Arginines, aliphatics and a crowded helix: a VHH on an acyl-CoA dehydrogenase family protein, change by change

The difficulty with this site is that it is greasy and acidic at once. The target is an acyl-CoA dehydrogenase family protein from Eubacteriales. Its helices offer methionine, isoleucine and leucine side chains, but glutamates and aspartates sit among them, and a nearby loop adds glycines, a proline and a phenylalanine. A binder has to bury apolar surface without leaving those acids unpaired.

Both the structures and the outcomes below are computed, not measured: each reported effect rests on how a structure prediction model scored the interface. Whether any of these designs really binds is unknown.

Target sequence: MQFTEDQQMIQQLARDFAESELAPIAAEIDQEERIPKEIIEKMAEIGFTALNVPEEYGGPGLDTVCKVLVVSELARQCASTAEVIAVHTLVNDIFLKHGTEAQKQKYLTAAVEGKIGAFALTEAGAGSDAAAAKTKAVV
Starting nanobody (VHH): QVQLVESGGGLVQAGGSLRLSCAASGITLYSATMAWYRQDPGKQRALVARIRPLGRTDYDDSVKGRFTISRDNAKNTVHLQMNSLKPEDTAVYYCNAYNITTSEDYWGQGTQVTVSS

Residue numbers simply count along each chain as shown, not by an antibody scheme. In the starting model, the binder's CDR2 did much of the work: Leu54 lay in an apolar pocket and Arg52 paired with target Glu45. Tyr30 and Thr33 in CDR1 and Ile100 in CDR3 added contacts around it. Each trial below was compared with the working design, meaning the best one so far.

1. Trial 1 made the change L54F in CDR2. Leu54 had rested against the target's Ile10, Leu13, Ile46, Gly47, Phe48 and Pro60, and shared a backbone-to-backbone hydrogen bond with Ile46. The change ranked far worse, so leucine stayed. Phe54 kept all the apolar neighbours and added Leu62, but the hydrogen bond with Ile46 was gone. Probably the larger aromatic ring fitted only by disturbing the loop.

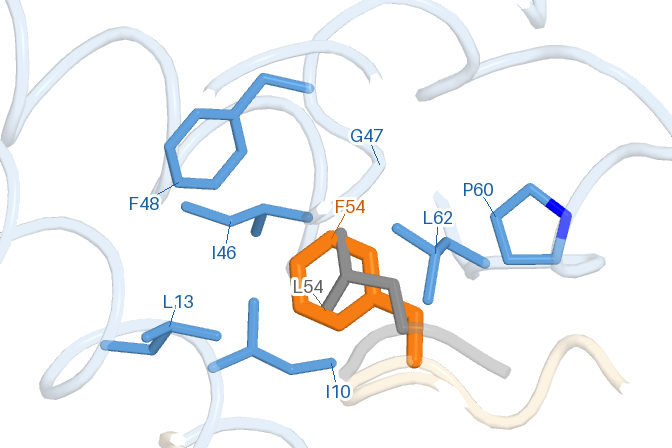
Close-up of L54F, with the old side chain gray, the new one orange and target residues, including Ile46, Phe48 and Leu62, blue. Here and below, any dashes link polar atoms that lie close in one sampled model; a bond that most other predictions lack is treated as absent in the text.

2. Trial 2 was R56Y, also in CDR2, where Arg56 had lain against target Val112. Predicted binding was weaker, and Arg56 was retained. Tyr56 actually gained contacts: its side chain hydrogen-bonded to the backbone of Ala44 and it leaned on Gly47, Gly59 and Pro60. Arg52, however, lost its packing against Glu45. That is the only visible cost, and it may not be the whole explanation.

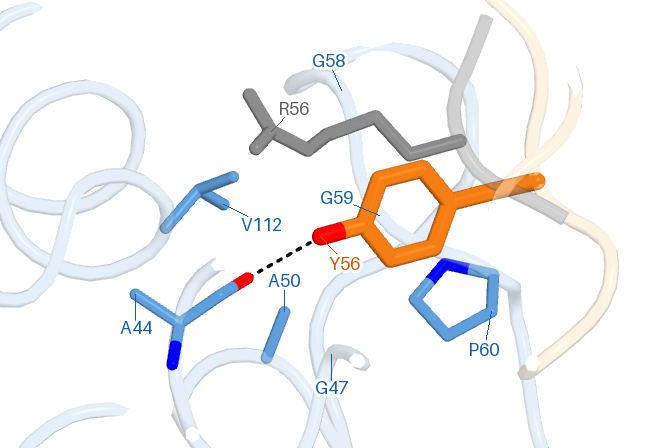
Close-up of R56Y beside target residues Ala44, Gly59, Pro60 and Val112.

3. Trial 3 made the change T33H in CDR1. Thr33 had hydrogen-bonded to target Glu45. The modelled interaction got much weaker, and threonine was kept. His33 could not be placed with confidence, so its contacts can't be read; the likely problem is that histidine is much bulkier than threonine.

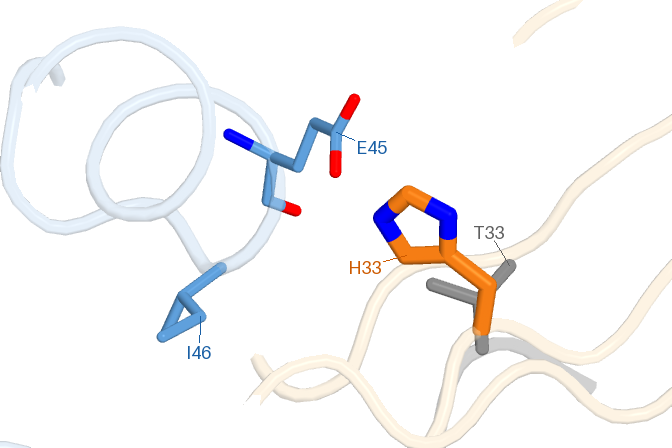
Close-up of T33H near target residues Glu45 and Ile46.

4. Trial 4 combined Y30F, T33D and R56G. Tyr30 had sat on target Met9 and Leu13, Thr33 had hydrogen-bonded to Glu45, and Arg56 had touched Val112. The trio came out far behind in the prediction and was dropped. Phe30 kept Met9 but lost Leu13, Gly56 only grazed the Gly58 to Pro60 loop, and Asp33 sat close to Glu45. Repulsion between those two acids probably hurt, though the trial cannot divide the blame.

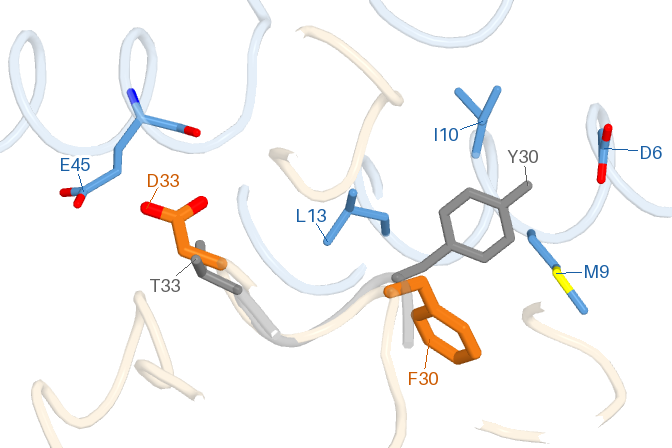
Close-up of Y30F and T33D with target residues Met9, Leu13 and Glu45.

5. Trial 5 was I100F in CDR3, where Ile100 had nestled against target Lys42, Glu45 and Ile46. This ranked worse, and isoleucine stayed. Phe100 reached Leu13 and Phe17 and still met Ile46, but it gave up Lys42 and Glu45, while Tyr30 lost its contact with Leu13. The larger ring seems to have competed for space that was already in use.

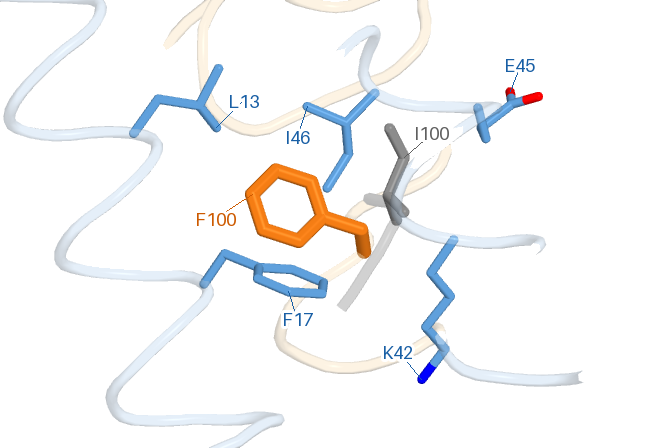
Close-up of I100F among target residues Leu13, Phe17, Lys42, Glu45 and Ile46.

6. Trial 6 joined R52F and L54I in CDR2 with T101F in CDR3. Arg52 had formed a salt bridge with target Glu45, Leu54 had filled the apolar pocket, and Thr101 had lightly brushed Glu21 and Lys42. The set was predicted to be strongly harmful, and none of it was carried forward. Phe52 still lay against Glu45 but could not pair with its charge. Ile54 kept its backbone bond with Ile46 yet lost Leu13, and Phe101 moved onto Asp16. Thr33 lost its hydrogen bond to Glu45, and Ile100 let go of Lys42 and Glu45. Losing the arginine's charge is a plausible cause, but not an isolated one.

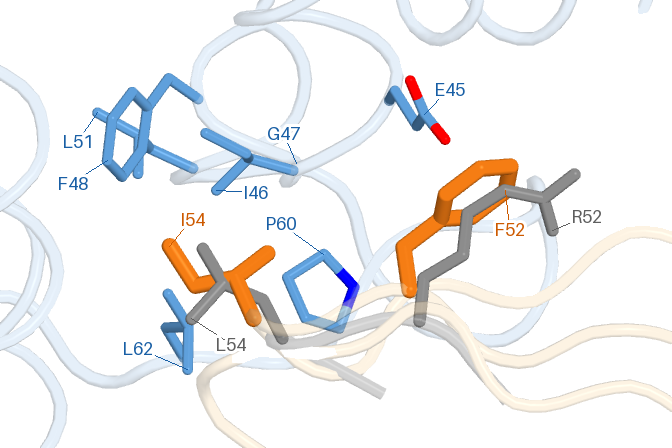
Close-up of R52F and L54I near target residues Glu45, Ile46, Phe48 and Leu62.

7. Trial 7 changed three neighbours in CDR2: P53L, L54I and G55V. Pro53 had touched target Ile46, Leu54 had held the pocket, and Gly55 had skimmed Pro60. The combination ranked far worse and was set aside. None of the three new side chains had a trustworthy position. Proline and glycine have unusual backbone preferences, so replacing both may have altered the loop's shape.

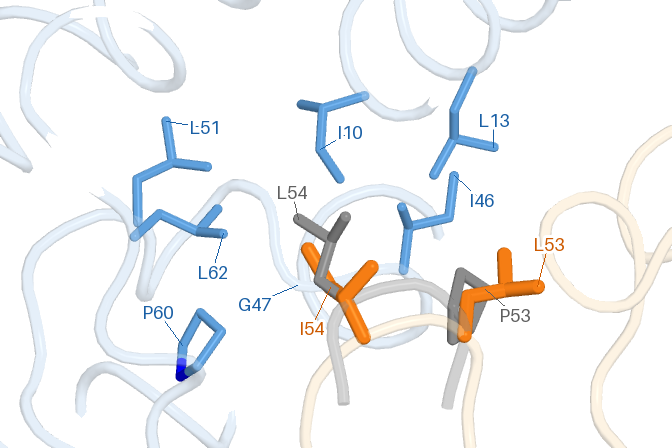
Close-up of P53L and L54I with target residues Ile10, Leu13, Ile46 and Pro60.

8. Trial 8 paired T33I in CDR1 with G55R in CDR2. Thr33 had its hydrogen bond to target Glu45, and Gly55 had only a light touch on Pro60. The pair fell behind in the prediction, and the working design was unchanged. Arg55 did form a salt bridge with Asp6, Tyr30 gained Gln12 and a hydrogen bond to Asp16, and Arg56's side chain bonded to the backbone of Ala44. Ile33, though, merely grazed Glu45. An apolar side chain cannot satisfy that acid, which may have outweighed the gains.

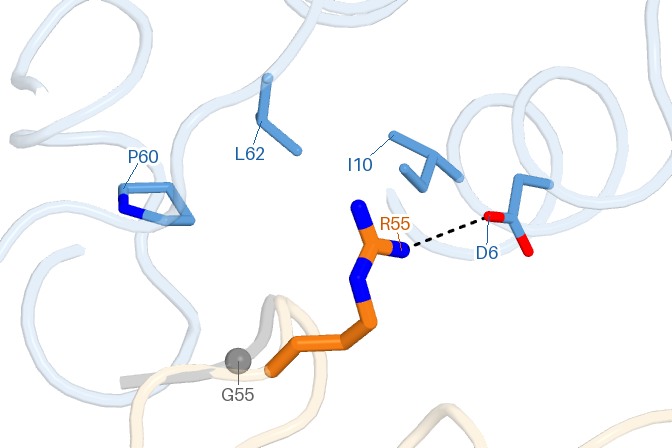
Close-up of G55R with target residues Asp6, Ile10, Pro60 and Leu62.

9. Trial 9 brought in two serines, T33S in CDR1 and T101S in CDR3. Thr33 had bonded to target Glu45, while Thr101 had lightly met Glu21 and Lys42. The pair was predicted to be harmless, ranking about level, and the working design kept its threonines. Ser33 preserved the hydrogen bond to Glu45, Ser101 made one to Lys42 through its own backbone, and Arg56 picked up Gly58. Serine and threonine share a hydroxyl, which would explain the small effect.

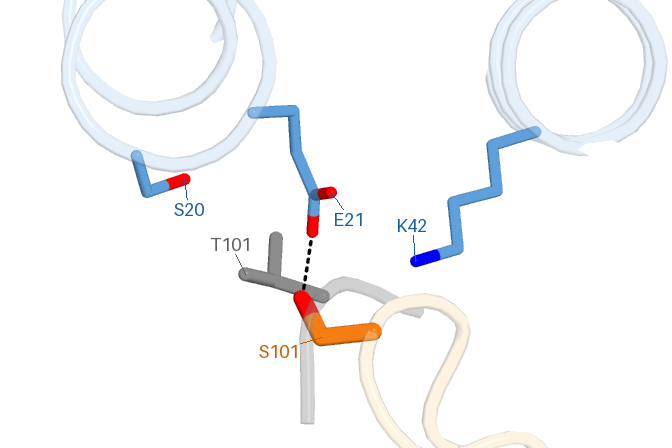
Close-up of T101S beside target residues Ser20, Glu21 and Lys42.

10. Trial 10 put valines at two adjacent CDR3 positions, I100V and T101V. Ile100 had packed against target Lys42, Glu45 and Ile46, and Thr101 had made only light contact with Glu21 and Lys42. The pair came out ahead, and both valines entered the working design. Val100 kept all three of its predecessor's contacts, and Val101 settled against Phe17. The added apolar contact at 101 is a likely contributor, though the two changes were not separated.

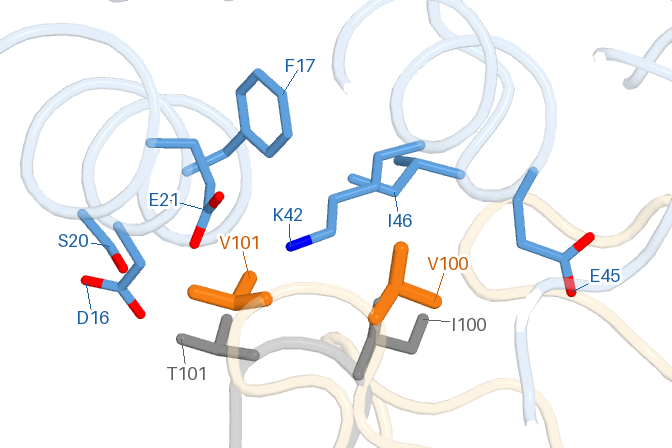
Close-up of I100V and T101V with target residues Phe17, Lys42, Glu45 and Ile46.

11. Trial 11 combined P53F and L54I in CDR2 with Y98R in CDR3. Pro53 had touched target Ile46, Leu54 had occupied its pocket, and Tyr98 had no lasting target contact. Predicted binding was far weaker, and all three were rejected. No new side chain could be placed reliably, so the contacts offer no explanation.

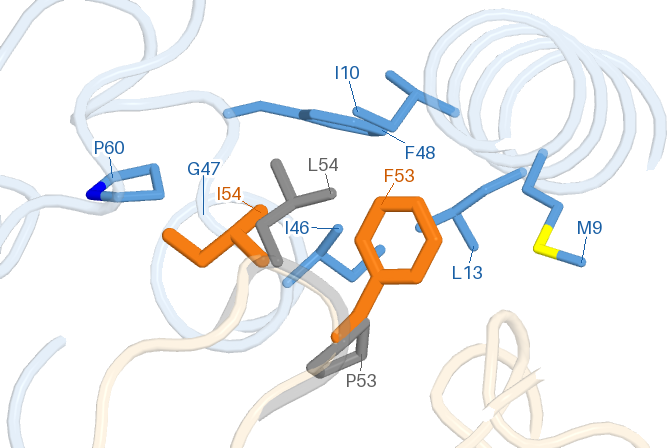
Close-up of P53F and L54I, with the variant laid onto the earlier design's pose, near target residues Met9, Leu13, Ile46 and Phe48.

12. Trial 12 tested Y98F and D105V in CDR3, two positions without steady target contacts. The modelled interaction got weaker, and both original residues stayed. Phe98 just reached Glu45 and Val105 still touched nothing. Elsewhere, Tyr30 gained a hydrogen bond to Asp6 but lost Leu13, Asn73 in the framework lost Met9, and Val100 lost Lys42. The harm appears to have been indirect, and the contacts don't show how it arose.

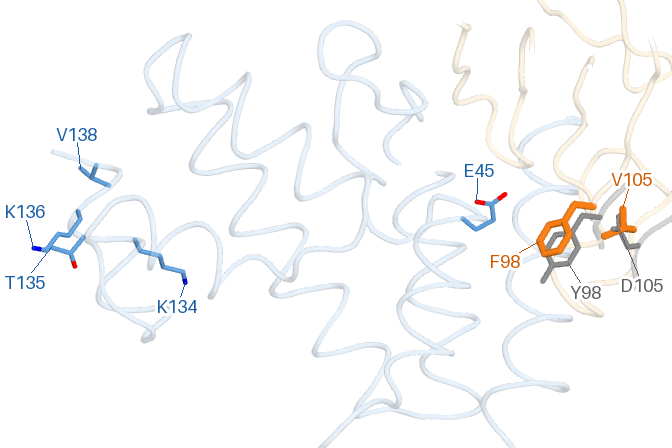
Close-up of Y98F and D105V with target residues Glu45, Lys134, Thr135, Lys136 and Val138.

13. Trial 13 joined Y30S in CDR1 with L54T in CDR2. In the working design Tyr30 now covered target Met9, Gln12 and Leu13 and hydrogen-bonded to Asp16, while Leu54 filled its pocket. This pair ranked far worse and went no further. Thr54 kept its neighbours and backbone bond, and its side chain added a hydrogen bond to the backbone of Ile46. Ser30 had little more than a glancing touch on Leu13. Arg52, Pro53 and Arg56 each gained a contact too, so the loss of apolar bulk is the likelier cause.

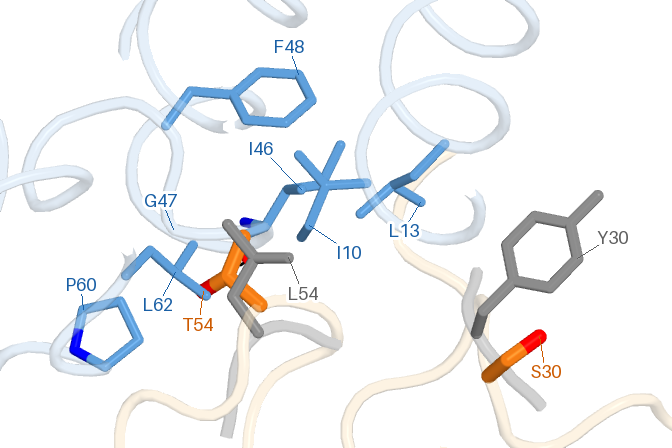
Close-up of Y30S and L54T with target residues Leu13, Ile46, Phe48 and Pro60.

14. Trial 14 returned to CDR2 with R56I, replacing an arginine that had lain against target Val112. The change ranked better, and Ile56 joined the working design. It rested on Gly59 and Pro60. Around it, Arg50 formed a salt bridge with Glu45, while Arg52 switched its own from Glu45 to Glu113 and its side chain bonded to the backbone of Ala44. Leu54 lost Pro60. A compact apolar side chain seems to suit this spot; Tyr56 had touched the same two residues without benefit, so size may matter.

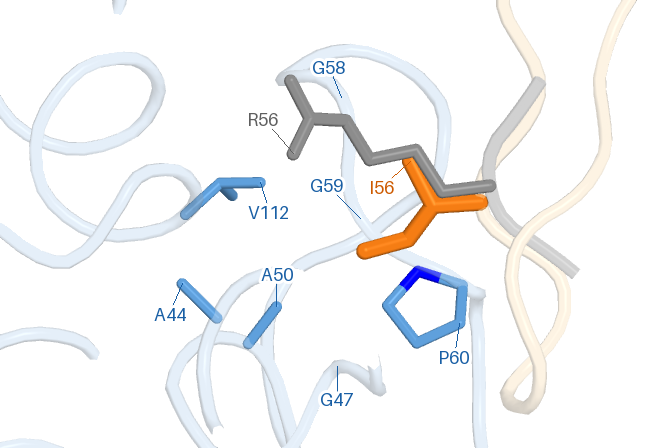
Close-up of R56I near target residues Ala44, Gly59, Pro60 and Val112.

15. Trial 15 changed three CDR1 residues: L29I, S31R and A32Y. Ser31 had brushed target Leu13; Leu29 and Ala32 had made no lasting contact. The set was predicted to be helpful, and all three changes were adopted. Arg31 formed a salt bridge with Asp16, while Ile29 and Tyr32 still touched nothing. Val101 regained Phe17 but lost its backbone hydrogen bond to Lys42, Tyr30 lost its bond to Asp16, and Asp58 came close to Glu113, an unfavorable pairing of like charges. The new opposite-charge pair is the clearest likely benefit, but it was not tested alone.

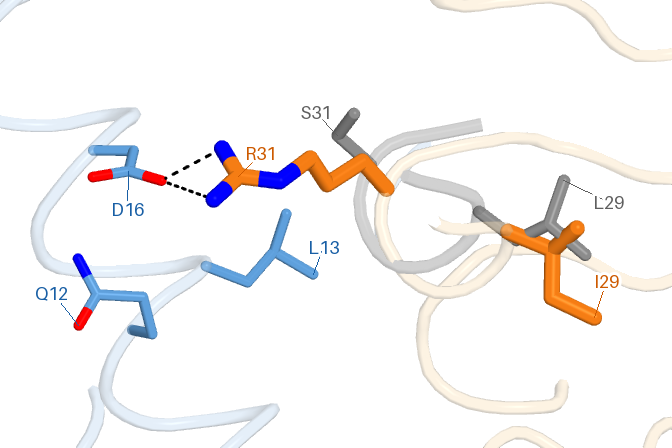
Close-up of L29I and S31R with target residues Gln12, Leu13 and Asp16.

The overall best was the design that left trial 15, carrying L29I, S31R, A32Y, R56I, I100V and T101V. It ranked far better than the start.

Final design: QVQLVESGGGLVQAGGSLRLSCAASGITIYRYTMAWYRQDPGKQRALVARIRPLGITDYDDSVKGRFTISRDNAKNTVHLQMNSLKPEDTAVYYCNAYNVVTSEDYWGQGTQVTVSS

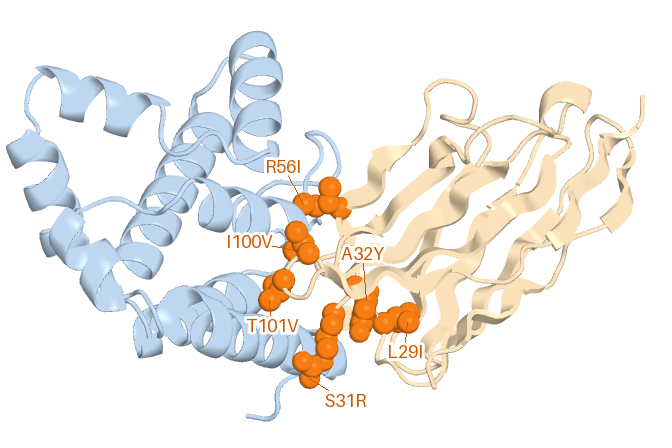
The whole final complex, target pale blue and binder pale orange, with the side chains that differ from the start as orange spheres.

What does this target want from a binder? The predictions favor apolar side chains of the right size, ringed by positive charge. Leu54 is the anchor against Ile10, Ile46 and Phe48: phenylalanine alone was strongly unfavorable there, and isoleucine and threonine appeared only in losing combinations. Compact aliphatics are favored at 56 and, as a pair, at 100 and 101; an aromatic ranked worse at 56 and at 100. Position 33 favors a small hydroxyl facing Glu45, since histidine did badly, and aspartate and isoleucine lost in company.

Arginines at 50, 52 and probably 31 answer Glu45, Glu113 and Asp16. Avoid placing acids near these residues; Asp58, close to Glu113, is a remaining weak point that was never varied. Keeping Tyr30, Pro53 and Gly55 looks prudent, though their replacements were tried only alongside other changes. Finally, a gained contact is not a gain in itself: several variants made new ones and still ranked worse.